Biochemist: A proline stands out at this site, the second of two in a row in a loop of the target, a GAF domain-containing protein from Pseudomonadota. The binder is a nanobody, numbered sequentially rather than by an antibody scheme.

Target: MNTVDREAVLVHQQAVLAQFGELALRSDDLDEIVSEACRLVGEALTTDMAKVMELQKDGTTLLVRAGVGWPPGVVGHATAKAESGSSEGYALQSGEPAISRDIATEKRFSYPQFIVDAGVKALVNVVILGGKGRRPYGILQVDSLEPRDFSRPDTEFLRSYANLLAAAVERLRIAA

Starting nanobody: EVQLVESGGGLVQAGGSLRLSCVASGIIFSTSGMAWYRQPPGNERDWVATILGRYTAYADSVKGRFTVSRDNAKNTLYLQMNSLEPEDTATYYCWDRRRIIWGQGTLVTVSS

Folding the sequences together gives this model.
Amino acid sequence: MNTVDREAVLVHQQAVLAQFGELALRSDDLDEIVSEACRLVGEALTTDMAKVMELQKDGTTLLVRAGVGWPPGVVGHATAKAESGSSEGYALQSGEPAISRDIATEKRFSYPQFIVDAGVKALVNVVILGGKGRRPYGILQVDSLEPRDFSRPDTEFLRSYANLLAAAVERLRIAA
Amino acid sequence: EVQLVESGGGLVQAGGSLRLSCVASGIIFSTSGMAWYRQPPGNERDWVATILGRYTAYADSVKGRFTVSRDNAKNTLYLQMNSLEPEDTATYYCWDRRRIIWGQGTLVTVSS
Repeated sequence: MNTVDREAVLVHQQAVLAQFGELALRSDDLDEIVSEACRLVGEALTTDMAKVMELQKDGTTLLVRAGVGWPPGVVGHATAKAESGSSEGYALQSGEPAISRDIATEKRFSYPQFIVDAGVKALVNVVILGGKGRRPYGILQVDSLEPRDFSRPDTEFLRSYANLLAAAVERLRIAA
Repeated sequence: EVQLVESGGGLVQAGGSLRLSCVASGIIFSTSGMAWYRQPPGNERDWVATILGRYTAYADSVKGRFTVSRDNAKNTLYLQMNSLEPEDTATYYCWDRRRIIWGQGTLVTVSS
């Protein structure tokens, strides 16, 4: 990709992120905010699927709260375990993005069956932080049906969305 | 081109069972996310059950009574409906993840 193309991509991604920031500030509907984030990150990174997973009160179950590219019965129903042997748990414990470039060859992690069965080959987890001293809210994840090298710019882009989501979640929690 | 043809509906007494079939063509059946929906008379279409690989999920109203399954060799999706209630009366449709078209559906009528 030449310099002009890269600049055009960055300008577009910045505009989309600013638009999302406005939504995240003005909306009182968490489902609207997390759903729009999934749509925007999937589009911007050109991935097949994306989702937000919410950490449940037990501190180990992640519920798919929102997503794009998934059939009905996944959002609101599918769960993953935030254990040390999972990519989601690794991200939550370390605070760093967890990248799986090809889940067929990845030896660090096990993956939820519904992700494997959907044909996912690569994914990235970024943490959605909670407020100071609080547990993380959950995980923002993008998924690809092809093996894929997610770059540092890709993970930084996702982290920007995760940070806006964290701010919105905290705002809505306080307002409740 | 995806085509979905539902069958197996009919009239059944409350407490009875039916098995619905949906024959699919034009998709890679084994890797497709597929679902059943139903439309009660005078109401909107509601999600019933989903199968995605080995993952299955059910609407609360049918959980424990309905089972979704598939036969990849026959390109057929199934819905086994047990302990049927009058509230299950609806036209049942199958759905493909790409959501290209709906079939004609198959009518299930549960009498009290």

Structural biologist: That proline is the target's P72, in the loop from P71 to V74. Nearby are H77 and A78 on a strand, and the helical residues F114, D117 and A118. Every structure and binding outcome here is computed, not measured.

Biochemist: The first mutant is R97F, in the binder's CDR3. What does the arginine do?

Structural biologist: It hydrogen-bonds to the backbone of the target's G69. With the mutation, the modelled interaction gets stronger. F97 rests against the target's G69, W70 and P71, while the binder's W95 loses touch with P71. A ring probably suits this nonpolar patch better than a charge. R97F is carried forward.

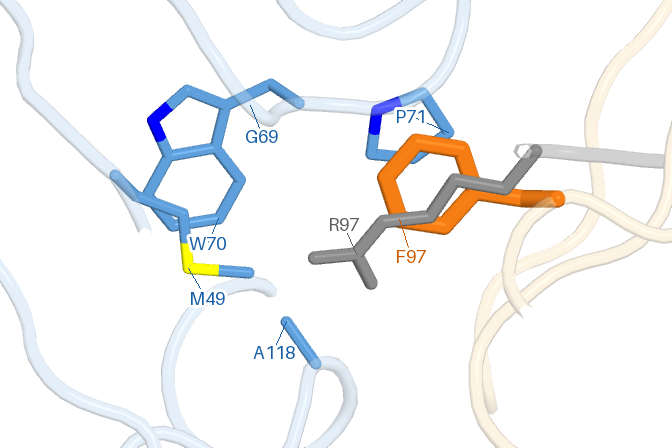
R97F, with the old side chain in gray, the new one in orange and target residues, including G69, W70 and P71, in blue. Throughout, dashed lines are the polar contacts of just the one model drawn; the text goes by what most predictions agree on, which may be fewer bonds.

Biochemist: What about Y55G+Y58T, in CDR2?

Structural biologist: The binder's Y55 hydrogen-bonds to the backbones of the target's G73 and A78 and packs against both and F114, while Y58 only grazes H77. The mutant ranks far lower, with no reliable pose. Losing the Y55 ring is the likelier cause, though the two mutations aren't separated.

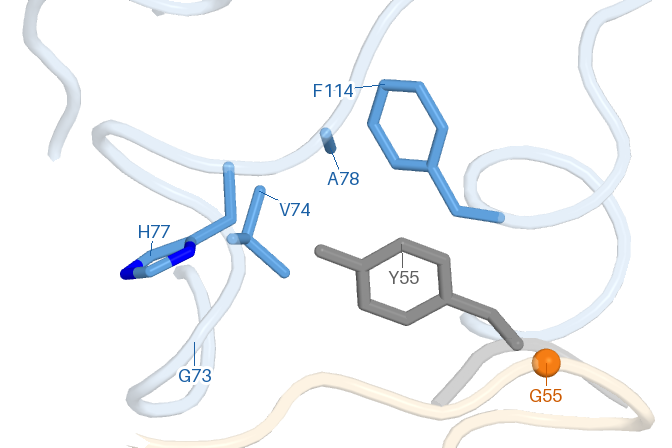
Y55G laid onto the earlier pose, near the target's G73, A78 and F114.

Biochemist: And L52Y, also in CDR2?

Structural biologist: The leucine lies against the target's D117 and A118. Tyrosine is predicted to impair binding. Yet it adds contacts with P71, V74 and F114 and a hydrogen bond to the F114 backbone, while the binder's F97 shifts from G69 to P72. The contacts don't explain the loss; perhaps burying a hydroxyl costs more than its bond repays.

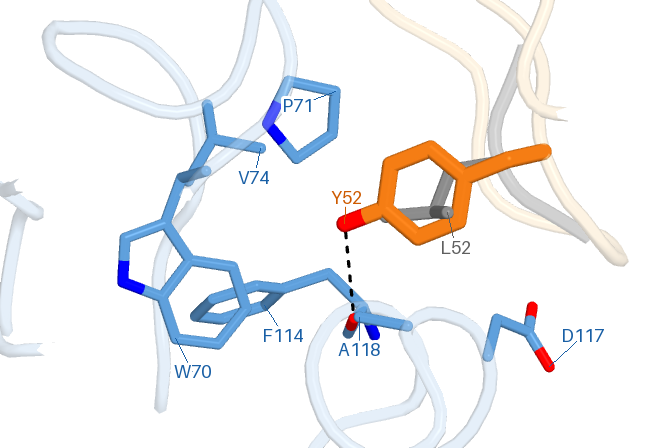
L52Y among the target's P71, V74, F114, D117 and A118.

Biochemist: How does S32K+T50H fare?

Structural biologist: The binder's S32, in CDR1, has no consistent target contact, but T50, in CDR2, touches the target's P72 and hydrogen-bonds to its backbone. The modelled interface deteriorates sharply, and no dependable pose emerges. Histidine may crowd the proline, though the lysine could contribute.

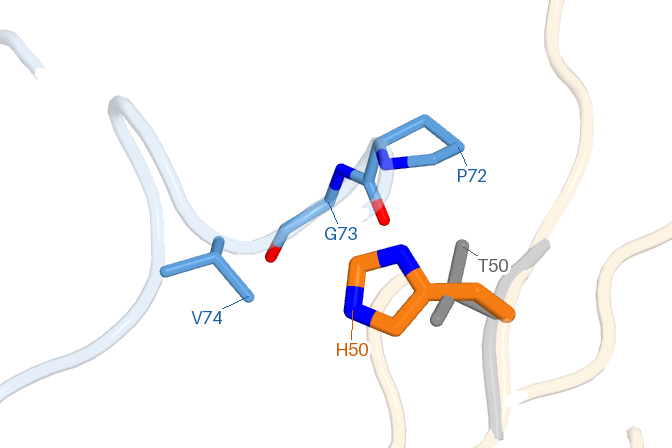
T50H laid onto the earlier pose, beside the target's P72, G73 and V74.

Biochemist: What happens with Y55T?

Structural biologist: It replaces the tyrosine that sits against the target's G73, A78 and F114. This mutant is expected to be a much weaker binder, and its placement is uncertain. Threonine keeps a hydroxyl but is presumably too short to span that surface.

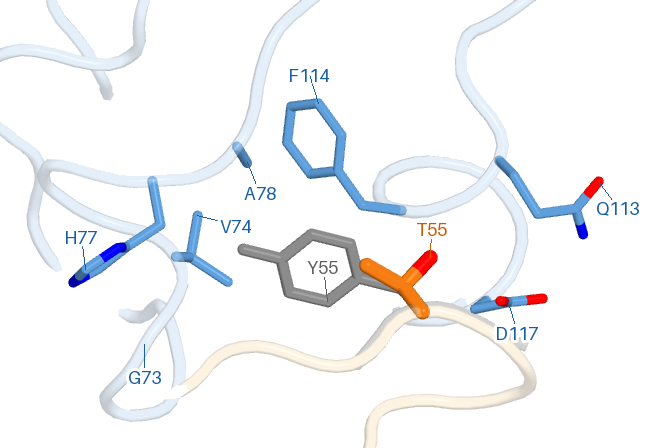
Y55T near the target's G73, A78 and F114.

Biochemist: Take L52I+G53H.

Structural biologist: The binder's L52 contacts the target's D117 and A118, and G53 just brushes D117. The modelled interaction gets far weaker, leaving no trustworthy pose. Either branching near the backbone at 52 or bulk at 53 might disturb CDR2.

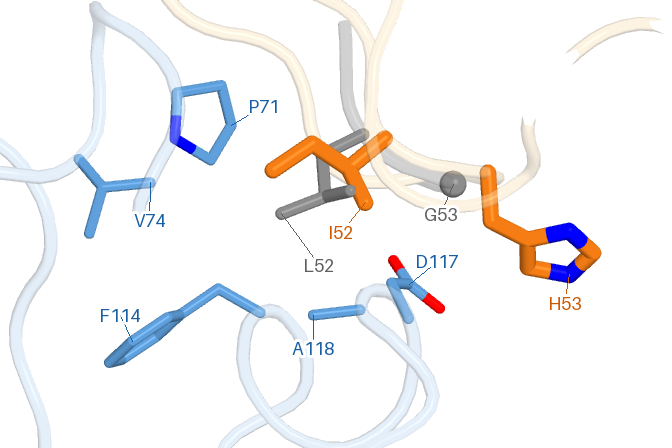
L52I+G53H near the target's F114, D117 and A118.

Biochemist: And Y55R+R98K?

Structural biologist: Y55 makes its two hydrogen bonds to the target's backbone, whereas R98, in CDR3, hardly reaches A118. The pair ranks far below the best design so far and has no convincing pose. Arginine has length, but probably makes a poor substitute for a ring against F114. The lysine's share is unknown.

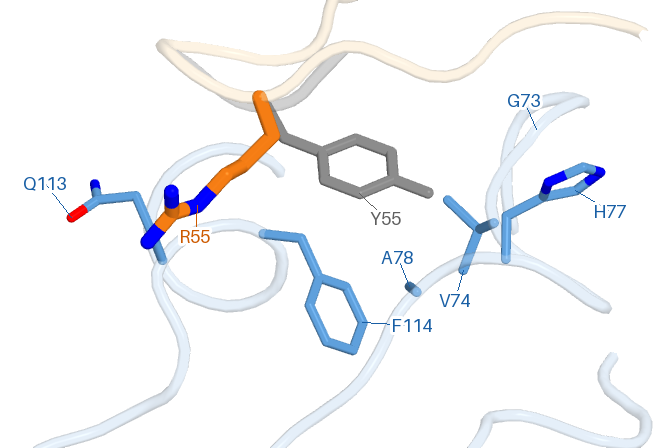
Y55R laid onto the earlier pose, near the target's G73, A78 and F114.

Biochemist: What does Y55D do?

Structural biologist: It removes the same tyrosine from the target's G73, A78 and F114. That is predicted to impair binding severely, and the pose is unresolved. A short, charged side chain likely suits neither nonpolar packing nor backbone carbonyls.

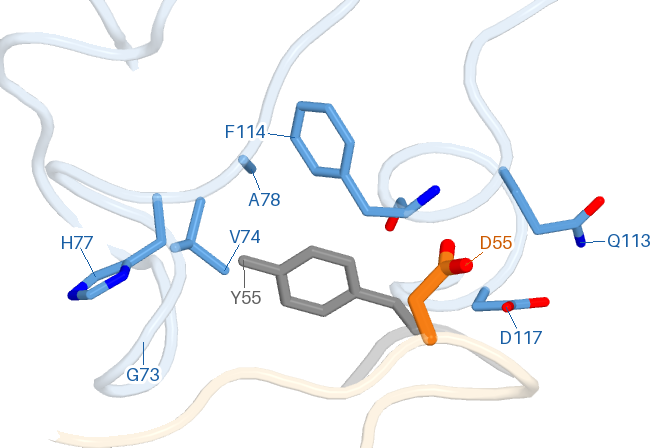
Y55D laid onto the earlier pose, near the target's G73, F114 and D117.

Biochemist: How about L52F?

Structural biologist: Again the leucine touches the target's D117 and A118. The modelled interface improves. F52 keeps both contacts and reaches P71, V74 and F114, and the binder's F97 picks up P72. Tyrosine touched the same residues, which suggests this pocket between loop and helix favors a ring without a hydroxyl. L52F joins R97F in the best design so far.

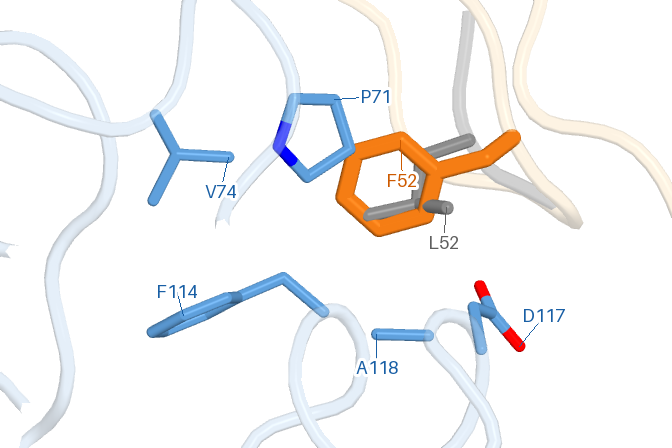
L52F among the target's P71, V74, F114, D117 and A118.

Biochemist: Then G53S+Y55F?

Structural biologist: The binder's G53 skims the target's D117, and Y55 hydrogen-bonds to the G73 backbone while packing on G73, A78 and F114. The mutant is expected to be a far weaker binder and cannot be placed reliably. The missing hydroxyl may matter, but so may the serine.

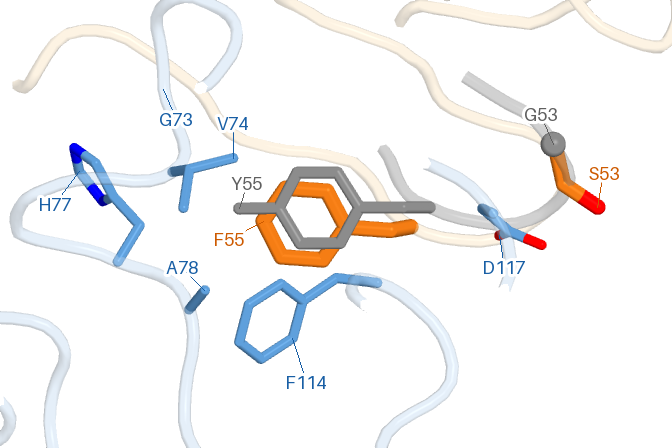
G53S+Y55F near the target's G73, A78, F114 and D117.

Biochemist: What comes of F52H?

Structural biologist: The phenylalanine sits among the target's P71, V74, F114, D117 and A118. With histidine, the modelled interaction gets much weaker and no firm pose is found. A smaller, polar ring seems ill suited to this largely hydrophobic pocket.

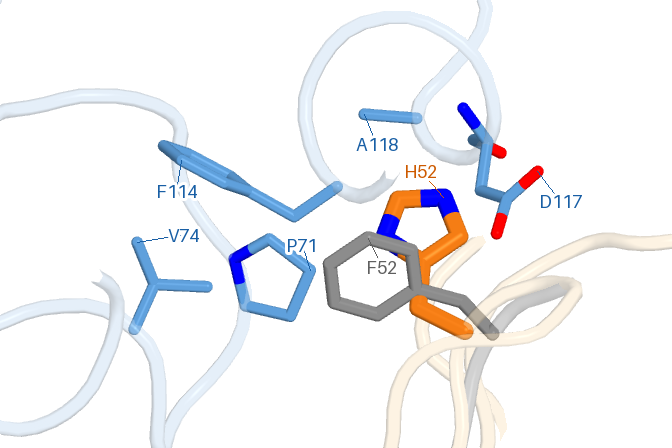
F52H laid onto the earlier pose, near the target's P71, V74 and F114.

Biochemist: And Y58N+W95Y?

Structural biologist: The binder's Y58 is in marginal contact with the target's H77, and W95 rests on P72. Together the mutations are predicted to improve binding. N58 still only grazes H77, and Y95 has no lasting target contact. The binder's A57 also leaves G73, and F97 leaves G69 and W70. These losses don't explain the gain, and neither mutation can be credited alone. Both are kept.

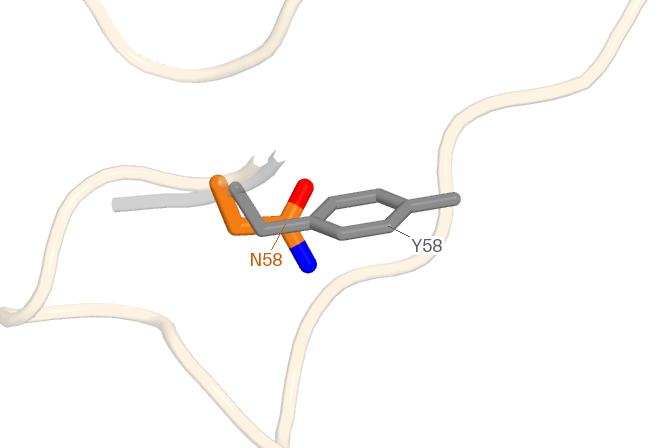
Y58N, with no target residue close enough to be drawn.

Biochemist: What about F52P+Y55K?

Structural biologist: F52 fills the pocket between the target's loop and helix, and Y55 covers G73, V74, A78 and F114. The modelled interface deteriorates greatly, with no credible pose. Two packing rings disappear at once, and proline may also distort CDR2.

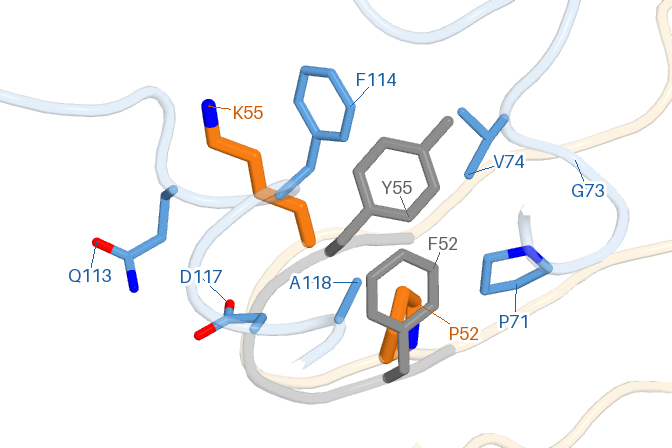
F52P+Y55K laid onto the earlier pose, near the target's P71, V74 and F114.

Biochemist: And F52W+Y55I?

Structural biologist: Both original rings touch the target's V74 and F114, and Y55 bonds to the G73 backbone. This mutant ranks much lower, and its pose is doubtful. Tryptophan may be too large, and isoleucine's side chain cannot form that hydrogen bond; either could be responsible.

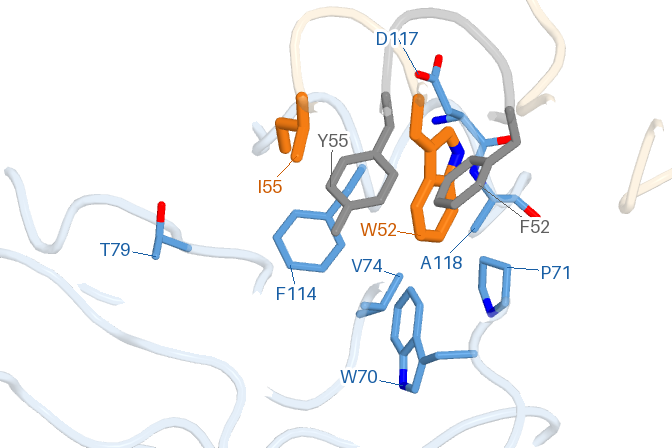
F52W+Y55I near the target's P71, V74, F114 and A118.

Biochemist: How does T50W+G53S come out?

Structural biologist: The binder's T50 holds the target's P72 by packing and a backbone hydrogen bond, while G53 lies at the edge of D117. The modelled interaction gets far weaker, without a settled pose. Both mutations add bulk where room may be scarce, and their effects can't be separated.

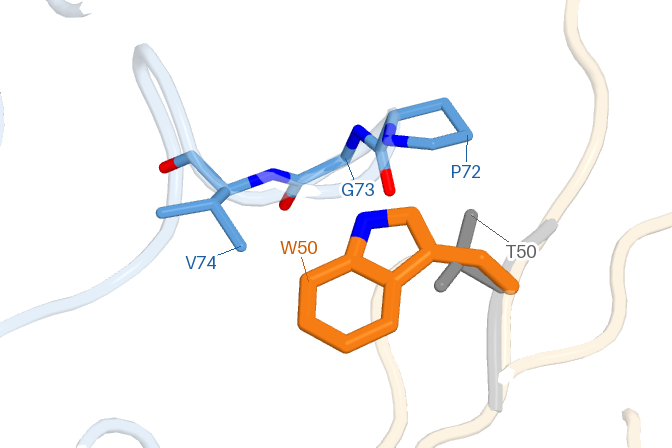
T50W laid onto the earlier pose, beside the target's P72, G73 and V74.

Biochemist: And G53K?

Structural biologist: The glycine makes only glancing contact with the target's D117. The mutant is expected to be a much weaker binder. K53 does pack against D117, the Y55 backbone bonds to D117, and the binder's A57 and F97 regain G73 and G69. However, T50 stops packing on P72 and Y55 loses V74. A side chain here may shift CDR2 or strain a turn that needs glycine.

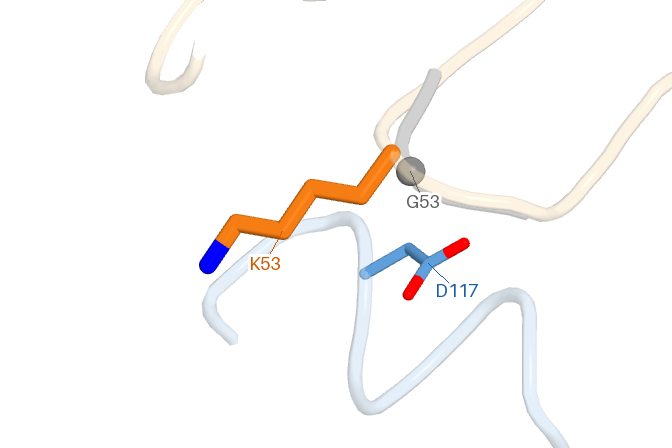
G53K beside the target's D117.

Biochemist: Which design is best overall?

Structural biologist: The one with L52F+Y58N+W95Y+R97F. It ranks far higher than the start, and its interface is predicted with confidence.

Final nanobody: EVQLVESGGGLVQAGGSLRLSCVASGIIFSTSGMAWYRQPPGNERDWVATIFGRYTANADSVKGRFTVSRDNAKNTLYLQMNSLEPEDTATYYCYDFRRIIWGQGTLVTVSS

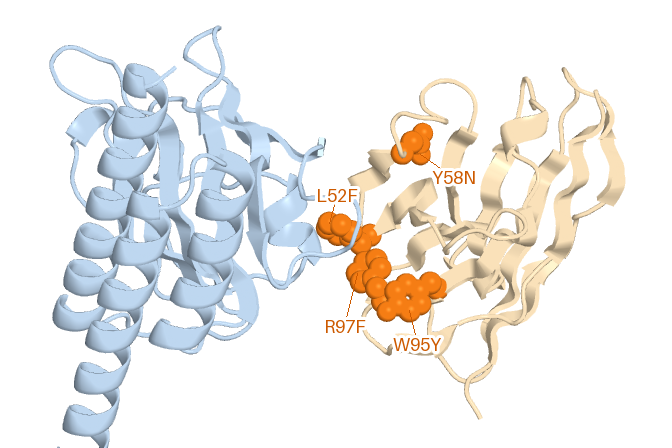
The final complex, with the target pale blue, the binder pale orange and the changed side chains as orange spheres.

Biochemist: So what does this target want from a binder?

Structural biologist: The predictions favor covering its proline loop and the neighboring helix with rings, supported by hydrogen bonds to its backbone. On the binder, that means phenylalanine at 52 between P71, V74 and F114, phenylalanine at 97 against P71 and P72, and tyrosine at 55, bonded to G73 and reaching A78 and F114. A small threonine at 50 bonds to P72, and the framework's W47 covers P72, G73 and H77. The binder's R54 also hydrogen-bonds to Q113 and D117, and R98 to the A118 backbone, though neither is changed alone.

The predictions disfavor polar rings at 52 and short polar side chains at 55. Every mutant that replaces Y55 or G53, or enlarges T50, ranks far lower, although most carry a second mutation, so the evidence is firmest for Y55T, Y55D and G53K.